Engineer: The target is an ArsR family DNA-binding transcriptional regulator from Streptomonospora, possibly just one domain of it.

Target sequence: MLTSEQRLAAIQRLGRALADPTRCRLLLALLEGPDYPAHLAEQLGLTRQNVSNHLACLRECGLVATTARGRQVSYQLVDAALVHALEDLLRVVWGVAQEHLPPGETTPVAAG

Starting minibinder sequence: NNNESKKEEARRILAPTLLALMFWYGGEWEKIESNKELSEEEKKEAIEKLDKILQEKIDEAFEIYKKLAA

The predicted pose of the binder on its target:
């Protein structure tokens, strides 16, 4: 199990990576399943270069992975645990919008 | 086994809590770094205070996990 210091360092690194709203939108778009940079760029109204740069950052942070599909490369969330955690977080955000925030609640990043 | 079922349930609470902390920290860190009214020393001090709060919230999340997983 990670030490308290290692937990802090990991959360800091990932939190700084997710501070960029475009990276957040990309991460949330991949909840729909694996996708290609070209389609994500069209879907989000961004350039392919911009999307590719952000996806590389998410890959470096360990949040997304790639799969070769012939001459193209698709991106997906790194594993099912991340998918489930994001889905559960979104359910909490919707529940808080209908009810008061739970004790010790942290404010999630604003949706794009 | 009942022990493993409790641990799995506790992880289902811990994971989204840690993700929420990641998003929260990123937002607060960005507000500090982009604040043109703060000097570099003031930003450093604000980040140090933010880091202390983050550590407390992380420790609290894991204490709750330990109680639920027991």
């Amino acid at each position: 199990m990670l030490t308290s210091e290692q937990r802090l360092a990991a959360i800091q690194r990932l939190g700084r990576a997710l501070a960029d709203p475009t990276r957040c939108r990309l991460l949330l778009a991949l909840l729909e399943g694996p996708d290609y940079p070209a389609h994500l760029a069209e879907q989000l109204g961004l350039t392919r270069q911009n999307v590719s740069n952000h996806l590389a950052c998410l890959r470096e942070c360990g949040l997304v992975a790639t799969t070769a599909r012939g001459r193209q490369v698709s991106y997906q969330l790194v594993d099912a645990a991340l998918v489930h955690a994001l889905e559960d977080l979104l359910r909490v955000v919707w529940g808080v919008a209908q009810e008061h925030l739970p004790p010790g609640e942290t404010t999630p990043v604003a949706a794009g | 086994n009942n022990n493993e079922s409790k641990k799995e349930e506790a992880r289902r609470i811990l994971a989204p809590t840690l993700l929420a902390l990641m998003f929260w920290y990123g937002g607060e860190w960005e507000k500090i770094e982009s604040n043109k009214e703060l000097s570099e020393e003031e930003k450093k001090e604000a980040i140090e205070k933010l880091d202390k709060i983050l550590q407390e919230k992380i420790d609290e999340a894991f204490e709750i996990y330990k109680k639920l997983a027991a």

Analyst: All the structures and changes in binding discussed here are computed, not measured.

Engineer: Does the binder mutant E8S/L54M/Q55E gain or lose predicted affinity compared with the starting design, our template?

Analyst: It loses a great deal. In the template's second helix, L54 rests against target L8 and I11, and Q55 against target L8, while binder E8 has no lasting contact. The mutant cannot be placed reliably on the target. A flexible methionine and a new charge may suit that greasy patch poorly, but the mutations' effects can't be separated.

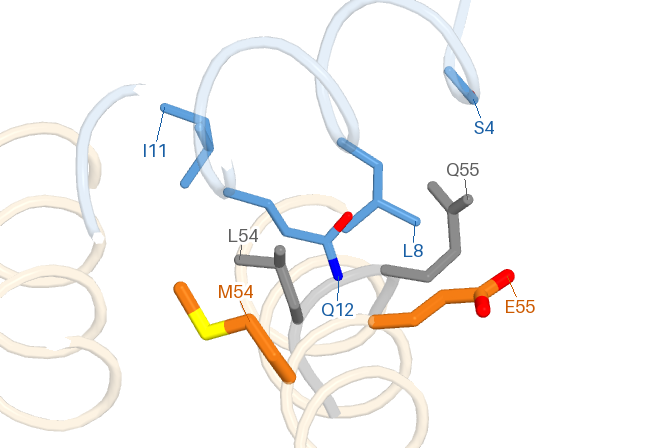
L54M and Q55E near target S4, L8, I11 and Q12, with old side chains gray, new ones orange and target residues blue. The close-ups each come from a single predicted structure, whose polar contacts are dashed; the text goes by what most predictions agree on, which may be fewer bonds.

Engineer: True or false: F23W/Y25H is predicted to bind less tightly than the template.

Analyst: True, far less tightly. In the first helix, F23 nestles among target L18, C24, L86 and L89, and Y25 lies against target Q12. No dependable binding mode emerges for the mutant. Tryptophan may be too large for that hydrophobic pocket, or histidine may cover Q12 less well than tyrosine.

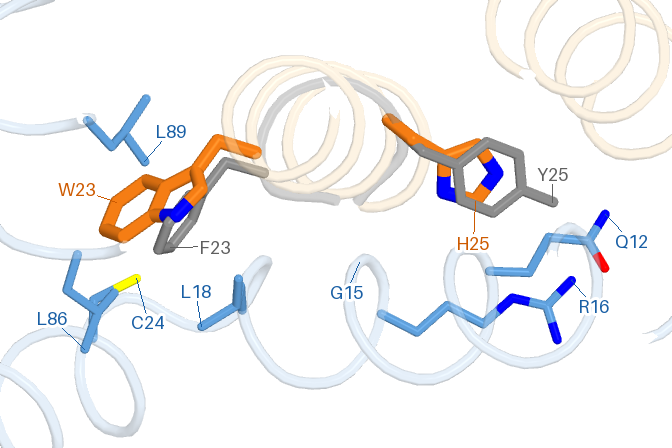
F23W and Y25H with target Q12, L18, C24, L86 and L89.

Engineer: Briefly: Q55L and predicted binding?

Analyst: No real effect. Glutamine lies against target L8, and leucine keeps that contact while also reaching target S4. A hydrophobic side chain evidently fits here, but the added contact brings no clear benefit, so the template keeps Q55.

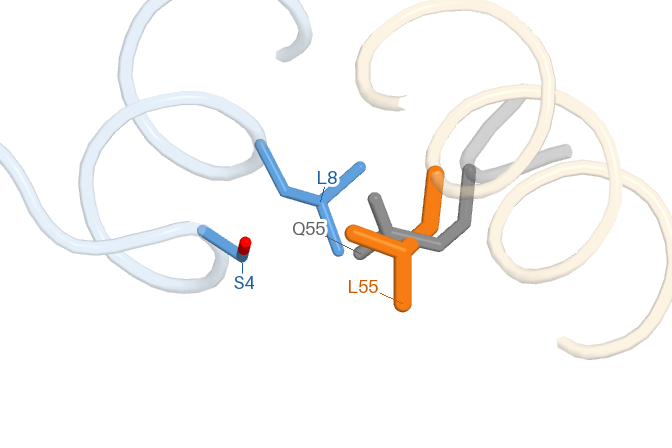
Q55L beside target S4 and L8.

Engineer: After M22A, is the binder expected to attach better than before?

Analyst: Yes, it attaches better in the prediction. M22, in the first helix, touches target I11 and L14, whereas alanine touches only L14. Losing a contact doesn't explain a gain, though a short side chain may let the helix settle more comfortably against the target. This mutant becomes the template.

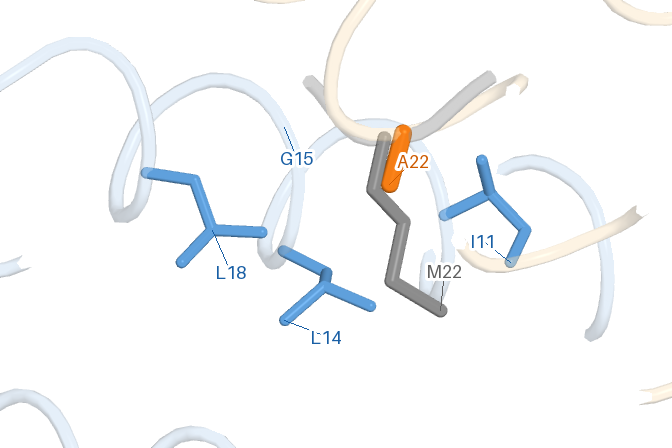
M22A facing target I11, L14, G15 and L18.

Engineer: For predicted binding, is A22Y/Q55N an upgrade or a downgrade?

Analyst: A steep downgrade. The template has A22 against target L14 and Q55 against target L8, but the mutant's position on the target is uncertain. A rigid ring probably crowds the spot where alanine does well, although the shorter asparagine at 55 could contribute too.

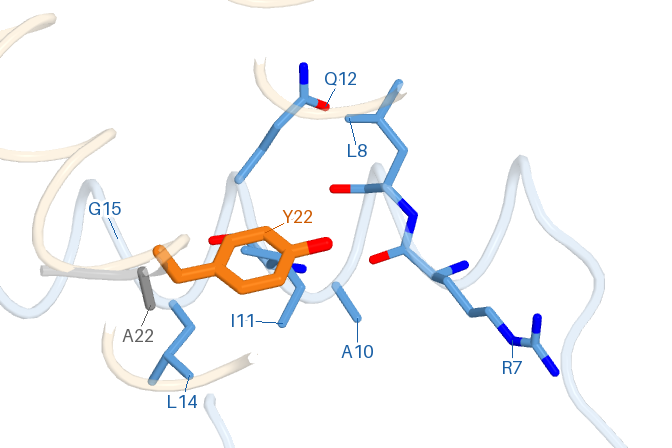
A22Y near target I11, L14 and G15, with the mutant laid onto the template's pose.

Engineer: Does K66E gain or lose affinity in the model?

Analyst: Neither; predicted affinity is conserved. Position 66 lies near the end of the binder's second helix, and neither lysine nor glutamate makes lasting contact with the target. That is probably why reversing the charge matters so little. K66 stays.

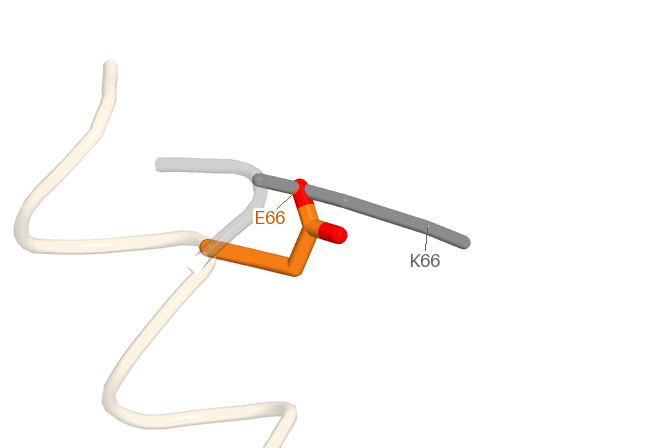
K66E, with no target residue close enough to be drawn.

Engineer: True or false: A22Q/E30D/D59S is expected to bind less tightly than the template.

Analyst: True, and by a wide margin. Beforehand, A22 meets target L14, while E30 and D59 only graze target A19 and S4, respectively. Afterwards there is no trustworthy bound arrangement. A longer, polar side chain against L14 is a plausible cause, but aspartate and serine also favor helices less than glutamate or alanine do, so the blame is unsettled.

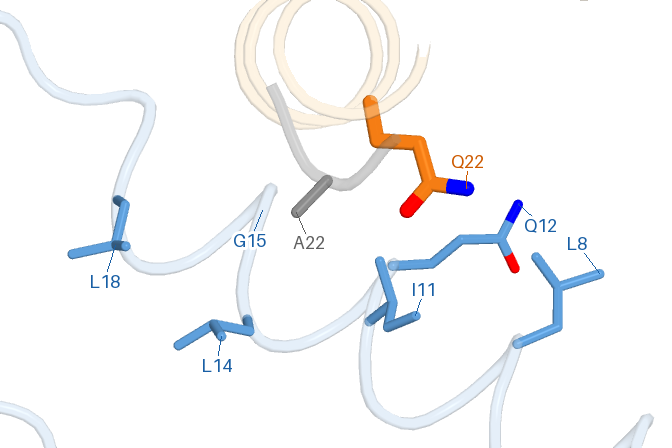
A22Q among target I11, L14, G15 and L18.

Engineer: In short, what does F23L/L54E do to modelled binding?

Analyst: It impairs it severely. F23 contacts target L18, C24 and L89, and L54 covers target L8 and I11. The mutant finds no convincing place to sit. Leucine may underfill the phenylalanine's pocket, and glutamate would bring a charge against hydrocarbon side chains, where it would have to shed water. Either could be responsible.

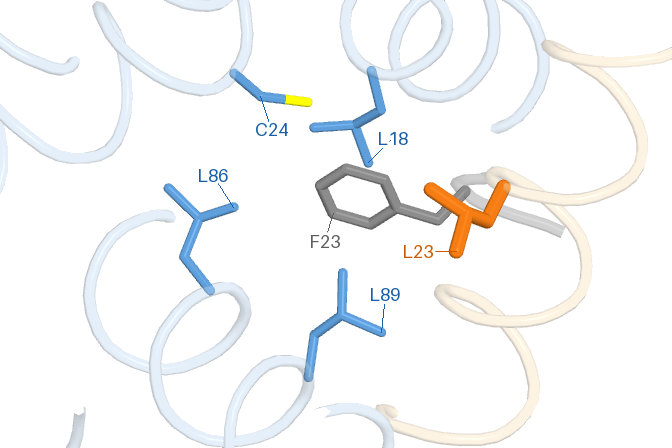
F23L with target L18, C24, L86 and L89.

Engineer: Would P16L/A20H/D59N be predicted to attach better than the template?

Analyst: No, it is predicted to attach less well. P16, in the first helix, sits against target A85 and D88, but leucine there only brushes target V92. A20's faint contacts with target L89 and A110 disappear with histidine, and position 59 still skims target S4. Binder L18 picks up target I11, yet the larger side chains at 16 and 20 may be displacing the helix from its seat.

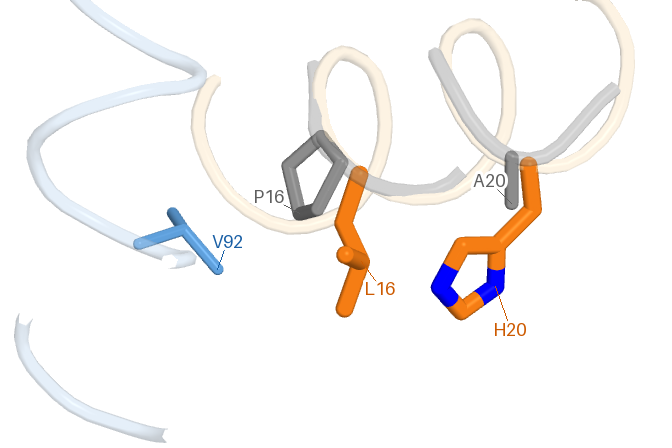
P16L and A20H with target V92, the old binder laid onto the new pose.

Engineer: Is D51N an upgrade or a downgrade for computed binding?

Analyst: Neither; it is a sideways move. D51, in the second helix, hydrogen-bonds to target Q12, and asparagine does the same. Glutamine's amide can pair with charged or neutral partners, which suggests the negative charge is dispensable. The template keeps D51.

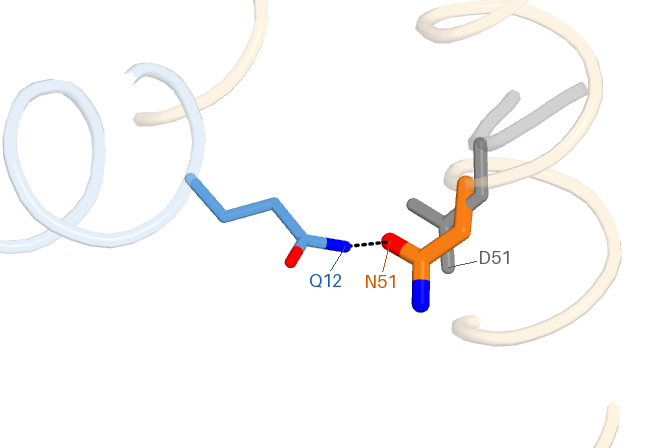
D51N beside target Q12.

Engineer: Explain whether E30L gains or loses predicted affinity.

Analyst: Neither; it holds about level. Glutamate, late in the first helix, only just reaches target A19, while leucine makes fuller contact with it. Leucine and alanine are a natural match, but this small extra patch seems to add little. The mutation is not kept.

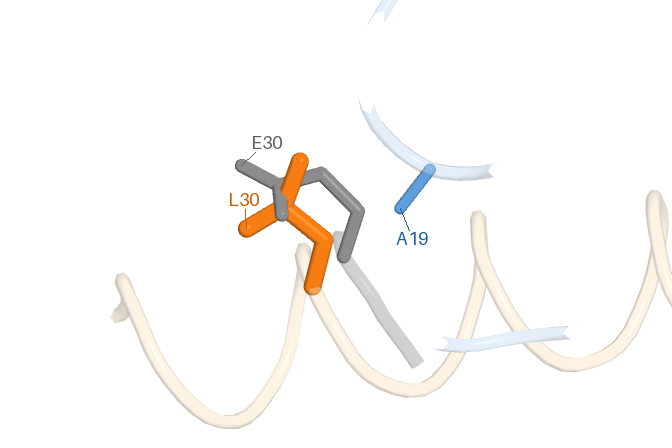
E30L next to target A19.

Engineer: True or false: the model has Y25P binding less tightly than the template.

Analyst: True, much less tightly, with no reliable placement on the target. The tyrosine ring that lies against target Q12 is gone. Proline also lacks the backbone hydrogen a helix uses for bonding, so it may distort the stretch carrying binder A22 and F23. The loss could therefore reflect the backbone as much as the missing ring.

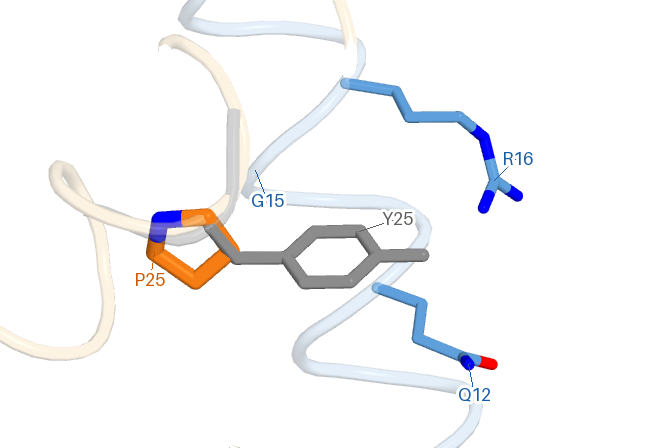
Y25P near target Q12, G15 and R16, with the mutant superimposed on the template's pose.

Engineer: Briefly: L21D/D51F/F62M and expected binding?

Analyst: Greatly impaired. In the template, L21 grazes target I11, D51 hydrogen-bonds to target Q12, and F62 leans on target R7. The mutant's binding mode is unresolved. It puts a charge near an isoleucine, removes a hydrogen-bonding side chain and takes a flat ring away from an arginine, and any of these might hurt.

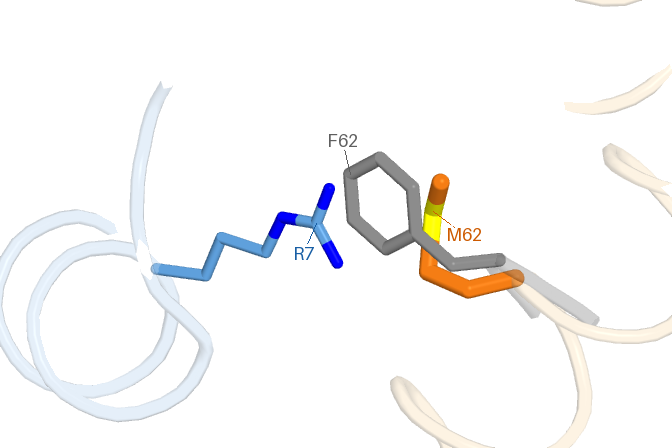
F62M beside target R7, with the mutant laid onto the template's pose.

Engineer: After L19Y/A22L, does the prediction have the binder attaching better?

Analyst: No, it has it attaching far less well. L19 fits against target A85, L86 and L89, and A22 against target L14, but the mutant has no well-defined seat. Both side chains grow on the same face of the first helix, so crowding is a reasonable guess. Methionine is accommodated at 22 in the starting design, however, so leucine's branching or the tyrosine may matter more than size at 22 alone.

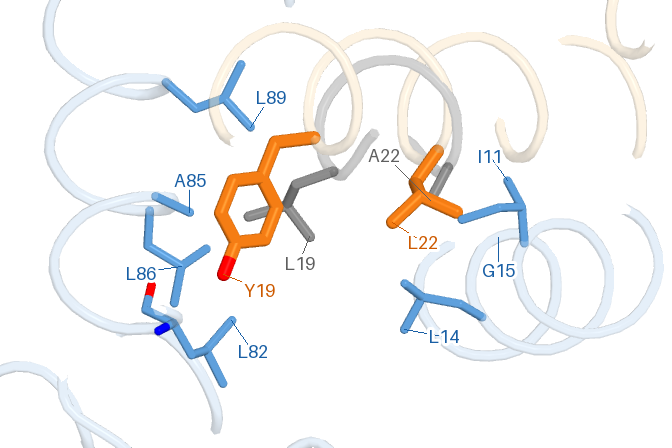
L19Y and A22L near target I11, L14, A85, L86 and L89, with the mutant overlaid on the template's pose.

Engineer: Is R12K/A15Y/F62W a predicted upgrade or downgrade?

Analyst: A downgrade. Lysine at binder position 12 skims target D88, as arginine does. A15 lightly touches target A85, whereas tyrosine lies against target A81. Tryptophan at 62 keeps the contact with target R7, and binder L18 gains one with target I11. These contacts don't account for the loss, though the bulkier rings may fit less comfortably.

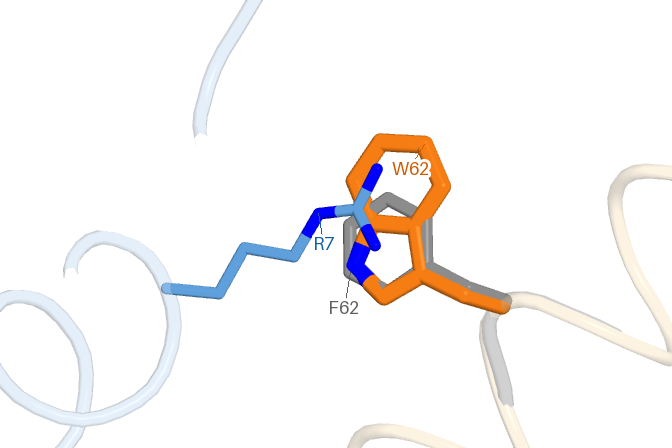
F62W against target R7.

Engineer: Does P16V/D51S gain or lose computed affinity?

Analyst: It gains. Proline contacts target A85 and D88, while valine contacts D88 and L89. Serine keeps the hydrogen bond to target Q12, and binder R12 now lies against target H84. Valine offers a compact hydrophobic group to L89 and restores a backbone hydrogen, which may help, but neither mutation is seen alone. Both go into the template.

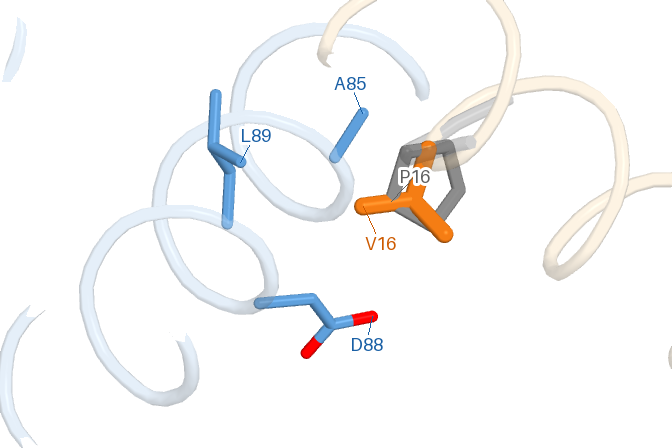
P16V with target A85, D88 and L89.

Engineer: True or false: E30K/Q55L/E56K is predicted to bind less tightly than this template.

Analyst: False; it is predicted to bind more tightly. Lysine at 30 settles against target A19, which glutamate only grazes. Leucine at 55 keeps the contacts with target S4 and L8, but gives up the hydrogen bond that glutamine makes to the S4 backbone in this template. Position 56 has no lasting contact either way.

Q55L alone, and fuller contact with A19 through E30L, each make little difference on earlier templates. The shift toward positive charge might help, or the mutations may work together, but the contacts don't settle it. All three are kept.

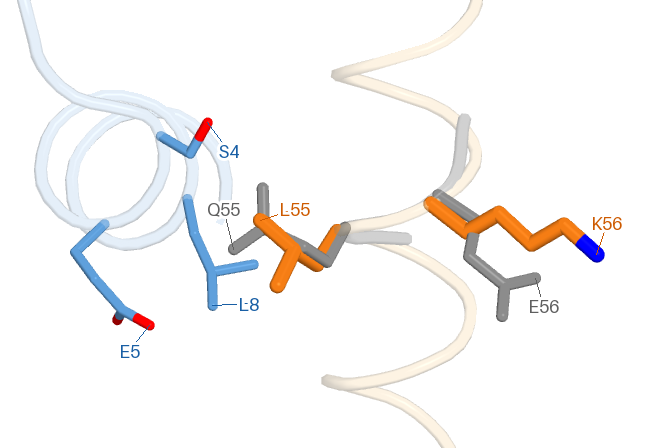
Q55L and E56K near target S4, E5 and L8.

Engineer: Which design is best overall?

Analyst: That last mutant, which carries P16V/M22A/E30K/D51S/Q55L/E56K relative to the start. It is predicted to bind far better than the starting design, and its modelled interface is confident.

Final sequence: NNNESKKEEARRILAVTLLALAFWYGGEWKKIESNKELSEEEKKEAIEKLSKILLKKIDEAFEIYKKLAA

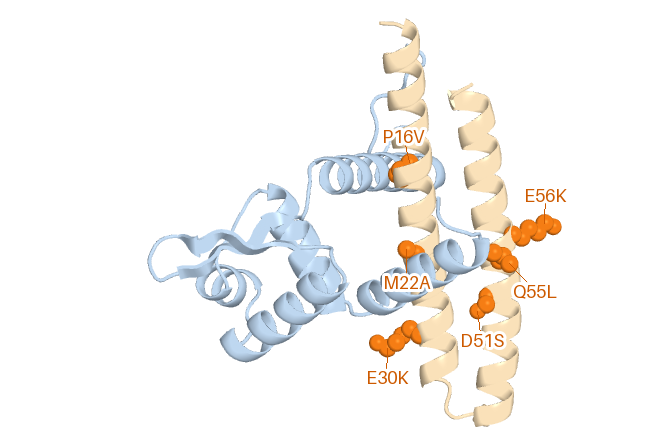
The whole final complex, with the target pale blue, the binder pale orange and side chains that differ from the start as orange spheres.

Engineer: What does this target want from a binder?

Analyst: The predictions favor two helices covering a largely hydrophobic surface. On the first, they favor compact V16 against target D88 and L89, aliphatic L19 against target A85, L86 and L89, and aromatic F23 among target L18, C24, L86 and L89. Position 22 does best small, with alanine against target L14, the only gain traced to a single mutation. Around these, Y25 covers target Q12, W29 meets target R16 and A19, and K30 also touches A19. Binder R12 rests on target H84 and forms a salt bridge with target D88.

On the second helix, they favor hydrophobic L54 and I58 over target L8 and I11, with I58 and the F62 ring against target R7. Position 51 suits a small hydrogen-bonding partner for target Q12, whether serine, aspartate or asparagine, and D59 hydrogen-bonds to target S4. Position 55 accepts leucine or glutamine, and 66 takes either charge.

The predictions argue against proline at 25. They also disfavor extra bulk at 15, 19, 20 and 22, replacing F23, and putting acidic side chains at 21 or 54, although these warnings are less certain because each comes from mutants with several changes.